# Antibody Fv variants against nitrogen regulatory protein P-II

Target, nitrogen regulatory protein P-II from Sphingomonadaceae: MSKLVHRKRLEIIADLEMADWLADEAEAVGITHFTIVPTLGGKGVHGRWRNDGIGGQGKCLFLSVTSEARASALIDRIGPLLSDYKIVMDMADVEVLRGDRFQ

Starting Fv, with the heavy chain (HC) and light chain (LC) each numbered sequentially: VH: QVQLVQSGAEVKKPGASVKVSCKASGYNFTELSIEWVRQAPRQGLEWMGEISPAIDFPRLNQKFKDRVTMTRDTSTSTVYMELSSLRSEDTAVYYCARLDASGSFAYWGQGTLVTVSS VL: DIVMTQTPLSLSVTPGQPASISCRSSQSFLDSDASAFLYWYLHKPGQPPQLLIYELSNRKSGVPDRFSGSGSGTDFTLKISRVEAEDVGVYYCMQLLKFPYTFGGGTKVEIK

Predicted structure:
Amino acid sequence: MSKLVHRKRLEIIADLEMADWLADEAEAVGITHFTIVPTLGGKGVHGRWRNDGIGGQGKCLFLSVTSEARASALIDRIGPLLSDYKIVMDMADVEVLRGDRFQ
Amino acid sequence: QVQLVQSGAEVKKPGASVKVSCKASGYNFTELSIEWVRQAPRQGLEWMGEISPAIDFPRLNQKFKDRVTMTRDTSTSTVYMELSSLRSEDTAVYYCARLDASGSFAYWGQGTLVTVSS
Amino acid sequence: DIVMTQTPLSLSVTPGQPASISCRSSQSFLDSDASAFLYWYLHKPGQPPQLLIYELSNRKSGVPDRFSGSGSGTDFTLKISRVEAEDVGVYYCMQLLKFPYTFGGGTKVEIK
């Protein structure tokens, strides 16, 4: 039987040029494991956009599974910036399979 | 190695402004935030705010938000803290410090004494 | 704001004796991951503050193993197992859990 543990999953969508900054902000609150994914494109309140390889137009998706305390600390750091920098951020309660399930 | 060097001591009159600089070396200036902390005579440490050198985004202690401006100049690897409408209570040593990847203030400048007197 | 209250305000210790400094927060650090946002600094006369303990219990490189940090919830402790002359100064706890970041009021450690 797999053992599940409770964690938080953070998802942050931001301009691609902010990717390094997002990594630095995450590390500042002790989030050391994350993945940043370039997006193909999407649609938001400002219309459609595409990642066409010309920097400055595309967006990235930041993903991390972390503790509630670290997720909350990152929300506190980034939350005041959301509208000014067009950042979309959400958090979900998740259960994560432990590696010992598959050995 | 990481080094933070601050501007020299200042004497100001009430109502004036002071701008303290903090020049960073020994790391990529655009990486982690610079913190500002002060200590008034016979008082404890007080966090004033921070600025990310990667983007122009200060996070200010609400106590100071109307009087403090934090800025950066990436070409000289320097951040600035400007405190306006000075009062005698603002007499303090002002420190810059670098936030590191563990979230700690691991590297500190030498401090800048600002004296506010009539 | 999270208020960090340190006790005692000052401590006079015979060399070689232990010392214990308490730091209490006005808000609970709900679990062990939140408790990692608790830090300890030493401010020696004539020097800028220096980091001693990061993330609750980890010693900064170069800090002697006679220093240890612990705690949970609202109650945190820095212990010095054998106080030495070089340990004189003002010790501060600090929380980085929520803005604004706040320090404790400080505990002055002196040698008898």
């Amino acid at each position: 039987m797999s053992k599940l543990v409770h964690r938080k999953r953070l998802e942050i969508i931001a301009d691609l040029e902010m990717a390094d900054w997002l990594a630095d902000e995450a590390e500042a609150v002790g989030i050391t494991h994350f993945t940043i994914v370039p997006t193909l494109g999407g649609k938001g309140v400002h219309g459609r956009w595409r990642n066409d390889g010309i920097g400055g137009q595309g967006k990235c998706l930041f993903l991390s599974v972390t503790s509630e305390a670290r997720a909350s600390a990152l929300i506190d750091r980034i939350g005041p910036l959301l509208s000014d920098y067009k950042i979309v951020m959400d958090m979900a309660d998740v259960e994560v399979l432990r590696g010992d399930r598959f050995q | 190695q990481v080094q933070l060097v601050q501007s020299g001591a200042e004497v100001k009159k009430p109502g004036a402004s002071v701008k303290v600089s903090c020049k960073a070396s020994g790391y990529n200036f655009t990486e982690l935030s610079i913190e500002w902390v002060r200590q008034a005579p016979r008082q404890g440490l007080e966090w004033m705010g921070e600025i990310s050198p990667a983007i122009d985004f200060p996070r200010l202690n609400q106590k100071f938000k109307d009087r403090v401006t934090m800025t950066r100049d990436t070409s000289t690897s320097t951040v600035y803290m400007e405190l306006s409408s000075l009062r005698s209570e603002d007499t303090a040593v002002y420190y810059c410090a670098r936030l590191d990847a563990s979230g700690s203030f691991a590297y500190w400048g030498q401090g800048t004494l600002v004296t506010v007197s009539s | 704001d999270i208020v960090m209250t340190q006790t005692p305000l000052s401590l006079s210790v015979t060399p070689g004796q232990p010392a214990s400094i308490s730091c209490r927060s006005s808000q609970s650090f709900l679990d062990s991951d939140a408790s990692a946002f608790l830090y300890w600094y030493l401010h020696k006369p004539g020097q800028p503050p220096q980091l001693l303990i990061y993330e609750l219990s980890n010693r900064k490189s170069g800090v002697p193993d006679r220093f240890s940090g612990s705690g949970s919830g609202t109650d945190f402790t820095l212990k010095i197992s054998r106080v030495e002359a070089e340990d004189v100064g003002v010790y501060y706890c600090m929380q980085l859990l929520k803005f604004p970041y706040t320090f404790g009021g400080g505990t002055k450690v002196e040698i008898k």

All structures and binding outcomes here were predicted computationally, and none was measured.

## CDR-H2 and CDR-H1

Step 1, HC p.Asp56Ala, was predicted to strengthen binding and became the baseline. Asp56 had made a backbone hydrogen bond to target Tyr85, whereas alanine had no lasting contact. Nearby, HC Ile55 took up a backbone bond to Tyr85 and packed against target Leu81, while HC Ser52 gained a hydrogen bond to target Trp21. The benefit may have come from the loop settling differently.

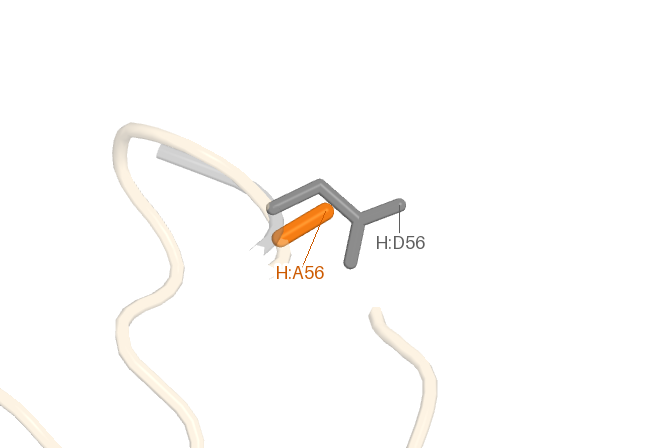
HC p.Asp56Ala, with the old side chain gray and the new one orange; target residues, blue in close-ups, were too distant to draw here. Only one of the repeated predictions is pictured each time, with dashes for its possible hydrogen bonds; the text counts only contacts that most of the models share.

In step 2, HC p.Glu31Ser also strengthened predicted binding and was carried forward. Glutamate had only grazed target Asp24, but serine formed a hydrogen bond with it. A small, neutral donor probably suited this acidic neighbour better than another negative charge.

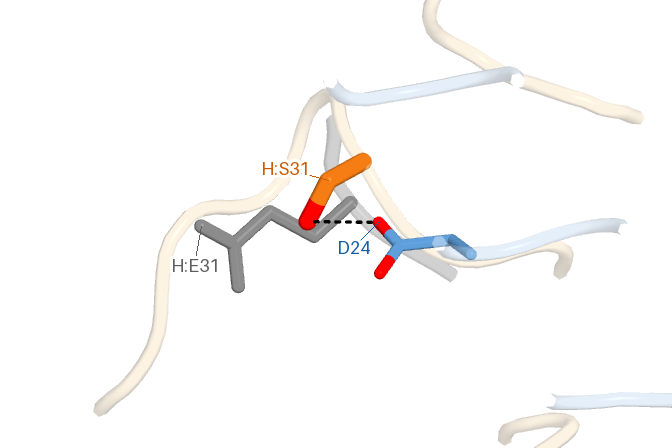
HC p.Glu31Ser beside target Asp24.

Step 3 introduced HC p.Glu50Tyr, which was predicted to weaken binding and was not kept. Glu50 had formed a salt bridge with target Arg77, despite lying near the like charge of target Glu25. Tyrosine packed against Arg77 and hydrogen-bonded to its backbone and to Glu25. HC Ser33 and Glu35 also engaged Arg77, but HC Arg59 lost its Glu25 salt bridge and Arg77 packing while gaining a bond to the backbone of target Asp76. The new contacts apparently could not make up for the original charge pairs.

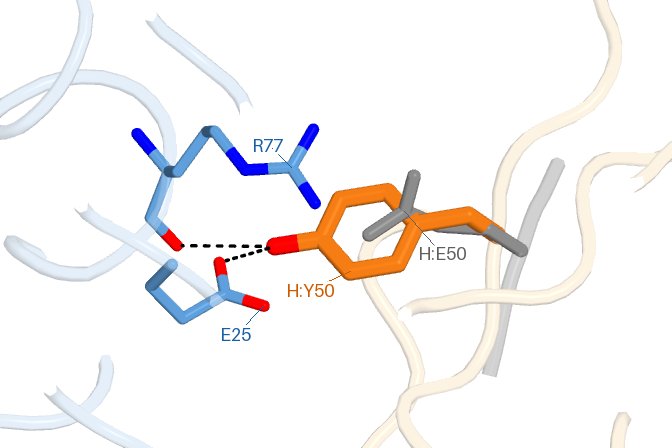
HC p.Glu50Tyr with target Glu25 and Arg77.

## CDR-L1 and CDR-H1

Weaker binding was predicted for LC p.Ala34Asp in step 4, so the baseline stood. Both residues only brushed target Ala69, and LC Asp33 even gained a hydrogen bond to target Ser67. The contacts did not explain the decline.

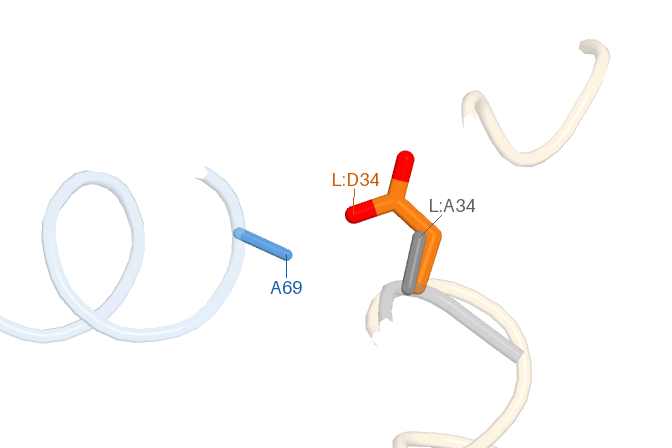
LC p.Ala34Asp near target Ala69.

HC p.Leu32Arg, in step 5, was predicted to strengthen binding and joined the baseline. Leucine had rested against target Asp24, whereas arginine formed salt bridges with both Asp24 and Glu27. These acids lay about a helical turn apart, a spacing that a long, positively charged side chain can span. The charge pairing seemed to outweigh the accompanying loss of the hydrogen bond from HC Ser31 to Asp24.

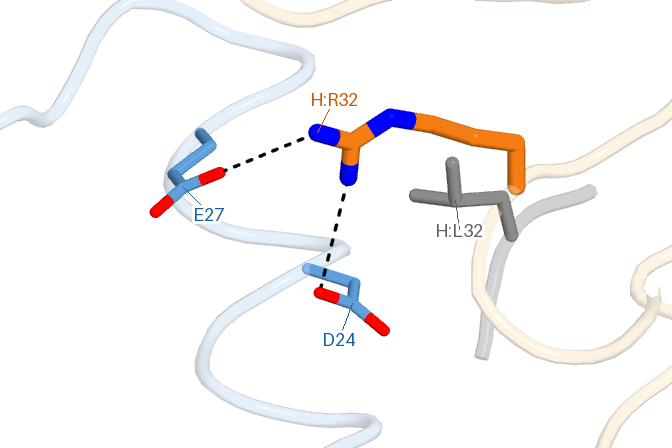
HC p.Leu32Arg with target Asp24 and Glu27.

Step 6, LC p.Asp33Glu, left predicted binding about the same, and aspartate was retained. Either acid packed against target Ser67 and formed a salt bridge with target Arg70, suggesting room for some variation in length. An added bridge from LC Glu55 to Arg70 brought no evident benefit.

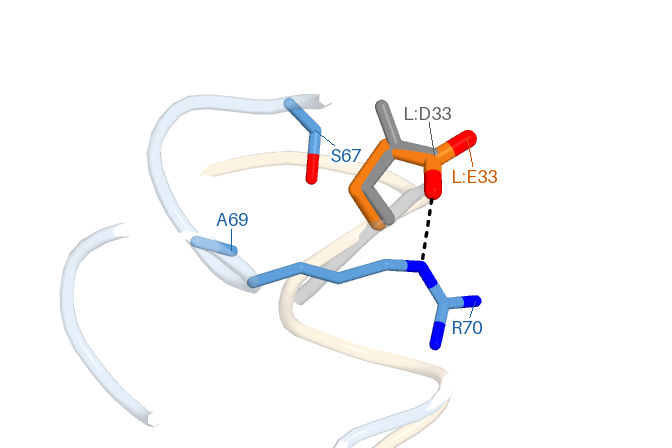
LC p.Asp33Glu with target Ser67, Ala69 and Arg70.

## CDR-H2 and CDR-L3

In step 7, HC p.Ser52Val was predicted to weaken binding sharply and was set aside. Serine's hydrogen bond to target Trp21 gave way to nonpolar packing, and HC Ala54 lost its own contact with that tryptophan. Valine has no hydroxyl, and its branched side chain may also have pushed the loop out of position.

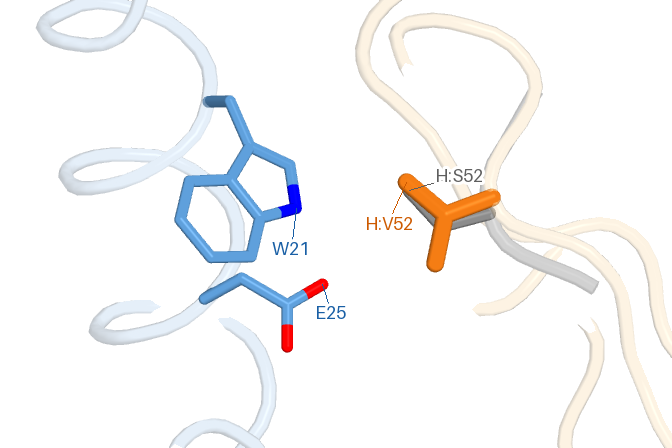
HC p.Ser52Val with target Trp21 and Glu25.

HC p.Ile55Leu made little difference to predicted binding in step 8, leaving the baseline in place. Leucine still lay against target Trp21 and Tyr85, but lacked isoleucine's contact with target Leu81 and its backbone hydrogen bond to Tyr85. Covering the aromatic rings appeared to be enough at this position.

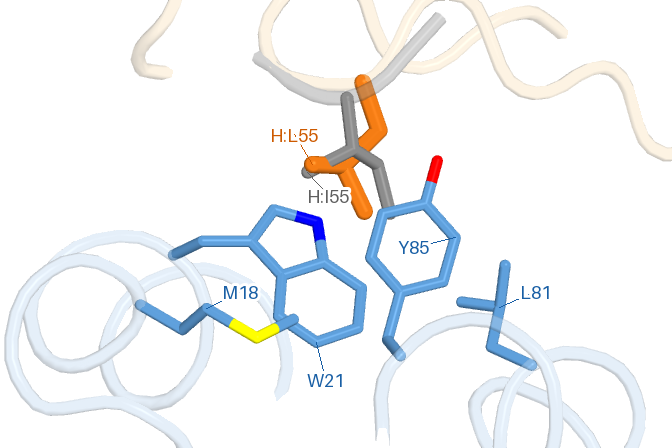
HC p.Ile55Leu among target Met18, Trp21, Leu81 and Tyr85.

Step 9 tested LC p.Phe99Asn, a mutation predicted to weaken binding and therefore dropped. The phenyl ring had lain against target Asp76 and Arg77, while asparagine made no persistent contact. Like charges on HC Glu50 and target Glu25 also came close. Even charged residues offer carbon surface for packing, which the smaller, polar side chain probably failed to cover.

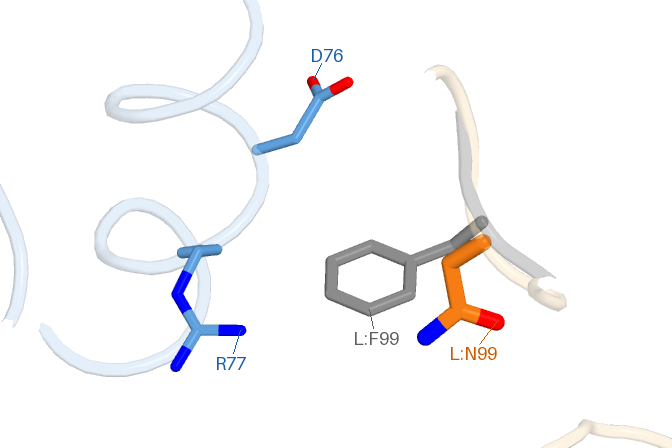
LC p.Phe99Asn with target Asp76 and Arg77.

With HC p.Ile55Val in step 10, predicted binding held steady, and isoleucine stayed in the baseline. Valine preserved the packing against target Trp21, Leu81 and Tyr85, along with the backbone bond to Tyr85. Together with the leucine variant, this suggested that the site tolerated several aliphatic shapes.

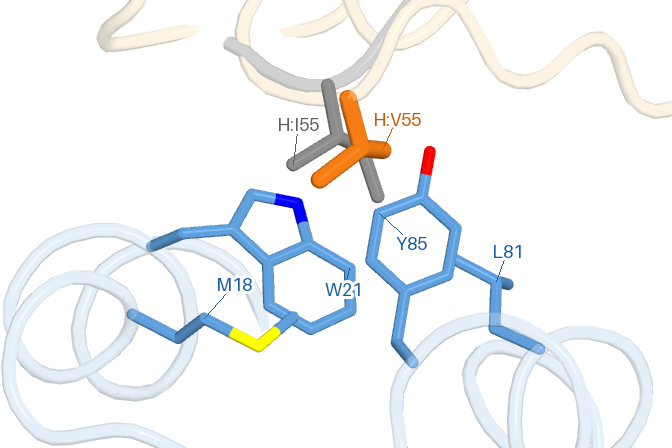
HC p.Ile55Val among target Met18, Trp21, Leu81 and Tyr85.

## CDR-L2 and CDR-H3

Step 11, LC p.Glu55Ser, had no appreciable effect on predicted binding and was not adopted. Glutamate had made only glancing contact with target Gly30, and serine had no regular partner. The position seemed peripheral.

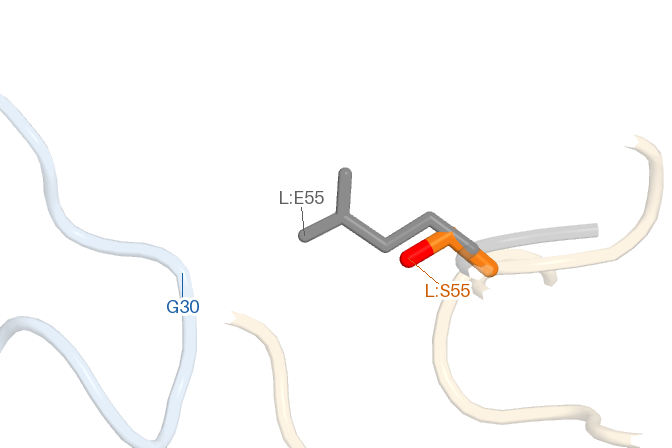
LC p.Glu55Ser near target Gly30.

Predicted binding was also essentially unchanged by HC p.Ala101Pro in step 12, so alanine remained. Alanine had packed against target Glu27, whereas proline only skimmed Glu27 and Ala28. HC Arg32 also lost its salt bridge to Glu27. Why these losses cost so little was unclear from the contacts.

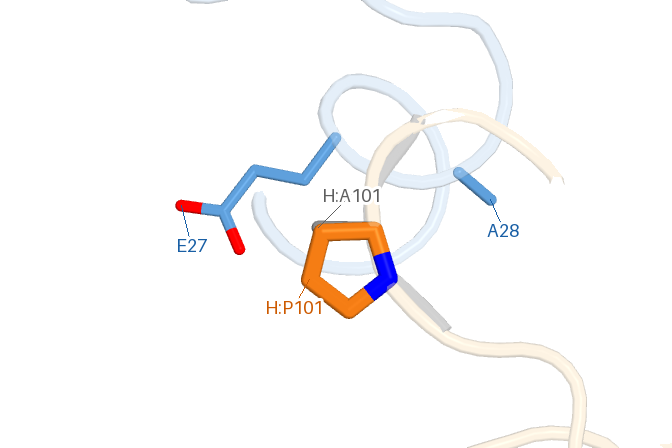
HC p.Ala101Pro with target Glu27 and Ala28.

In step 13, HC p.Leu99Asp was predicted to weaken binding greatly and was discarded. Leucine had sat against target Ala28, but aspartate scarcely reached either that residue or target Arg77. HC Ala101 also lost its packing against target Glu27. The likely penalty was trading hydrophobic contact for a charge that found no salt bridge.

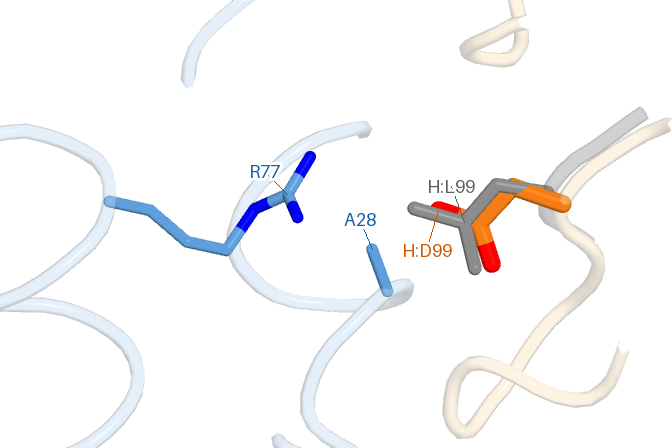
HC p.Leu99Asp with target Ala28 and Arg77.

## CDR-H2 and CDR-H3

Much weaker binding was predicted for HC p.Arg59Ser in step 14, and the baseline was kept. Arginine had formed a salt bridge with target Glu25, packed against target Arg77 and hydrogen-bonded to the Arg77 backbone. Serine, presumably too short, kept none of these interactions. Removing a positive charge from beside Arg77 evidently did not compensate.

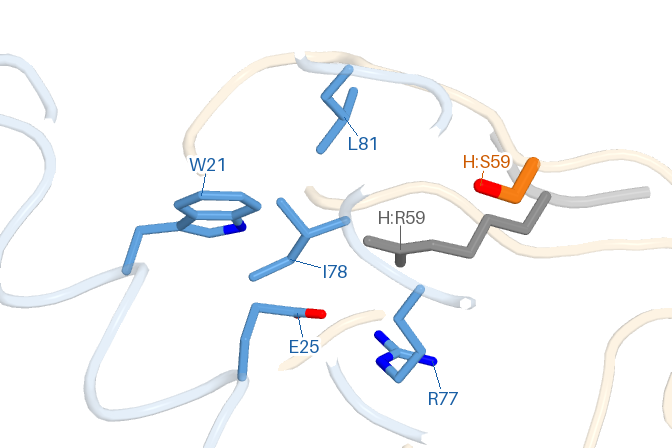
HC p.Arg59Ser with target Trp21, Glu25, Arg77, Ile78 and Leu81.

Step 15, HC p.Gly103Ile, was predicted to weaken binding severely and was not carried forward. Glycine had shared a backbone-to-backbone hydrogen bond with target Ala28. Isoleucine had no stable contact, and the bridge from HC Arg32 to target Glu27 disappeared. A bulky, branched residue may have prevented the close approach or loop conformation that glycine allowed.

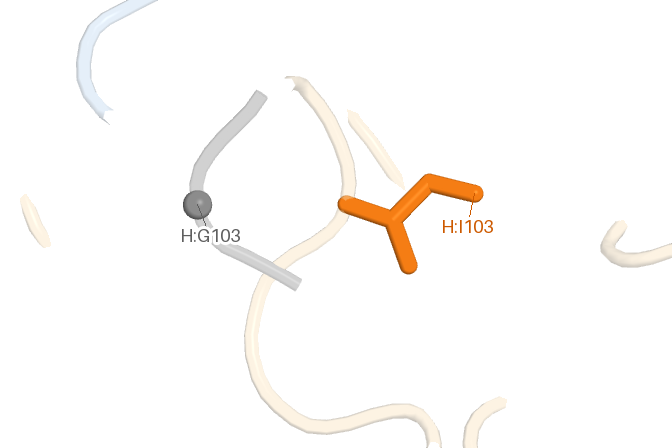
HC p.Gly103Ile, with the old binder overlaid on the new pose and no target residue near enough to draw.

## The whole interface

The best design was the baseline reached at step 5, carrying HC p.Asp56Ala, p.Glu31Ser and p.Leu32Arg. It was predicted, with a confidently modelled interface, to bind far more strongly than the starting Fv.

Its sequence: VH: QVQLVQSGAEVKKPGASVKVSCKASGYNFTSRSIEWVRQAPRQGLEWMGEISPAIAFPRLNQKFKDRVTMTRDTSTSTVYMELSSLRSEDTAVYYCARLDASGSFAYWGQGTLVTVSS VL: DIVMTQTPLSLSVTPGQPASISCRSSQSFLDSDASAFLYWYLHKPGQPPQLLIYELSNRKSGVPDRFSGSGSGTDFTLKISRVEAEDVGVYYCMQLLKFPYTFGGGTKVEIK

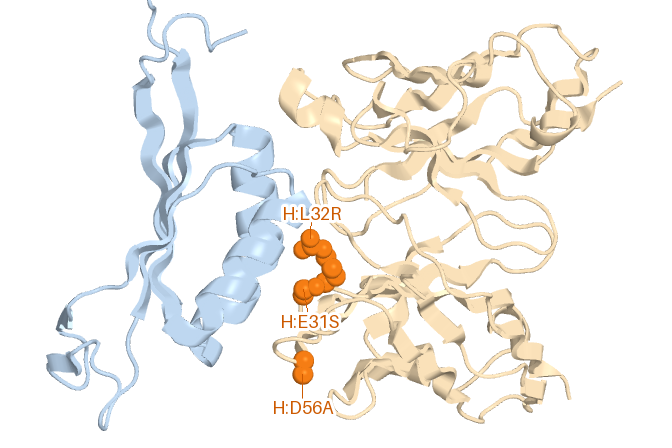
The whole final complex, with the target pale blue, the binder pale orange and the side chains that differ from the start as orange spheres.

The predictions favored complementary charges along the target's helices: arginine at HC 32 for Asp24 and Glu27, arginine at HC 59 for Glu25, and glutamate at HC 50 for Arg77. Either acid served at LC 33, opposite target Arg70.

For packing, they favored leucine at HC 99 against target Ala28 and phenylalanine at LC 99 against target Asp76 and Arg77. Isoleucine, leucine and valine fared alike at HC 55, beside target Trp21 and Tyr85. HC Phe57, LC Phe37 and LC Tyr101 also contacted the target but were never varied.

Small residues were preferred elsewhere: serine at HC 52 for its bond to target Trp21, glycine at HC 103 for backbone pairing with target Ala28, and serine and alanine at HC 31 and 56. The predictions argued against acids at HC 31, 56 and 99 or LC 34, against branched bulk at HC 52 and 103, and against giving up the salt bridges at HC 50 and 59.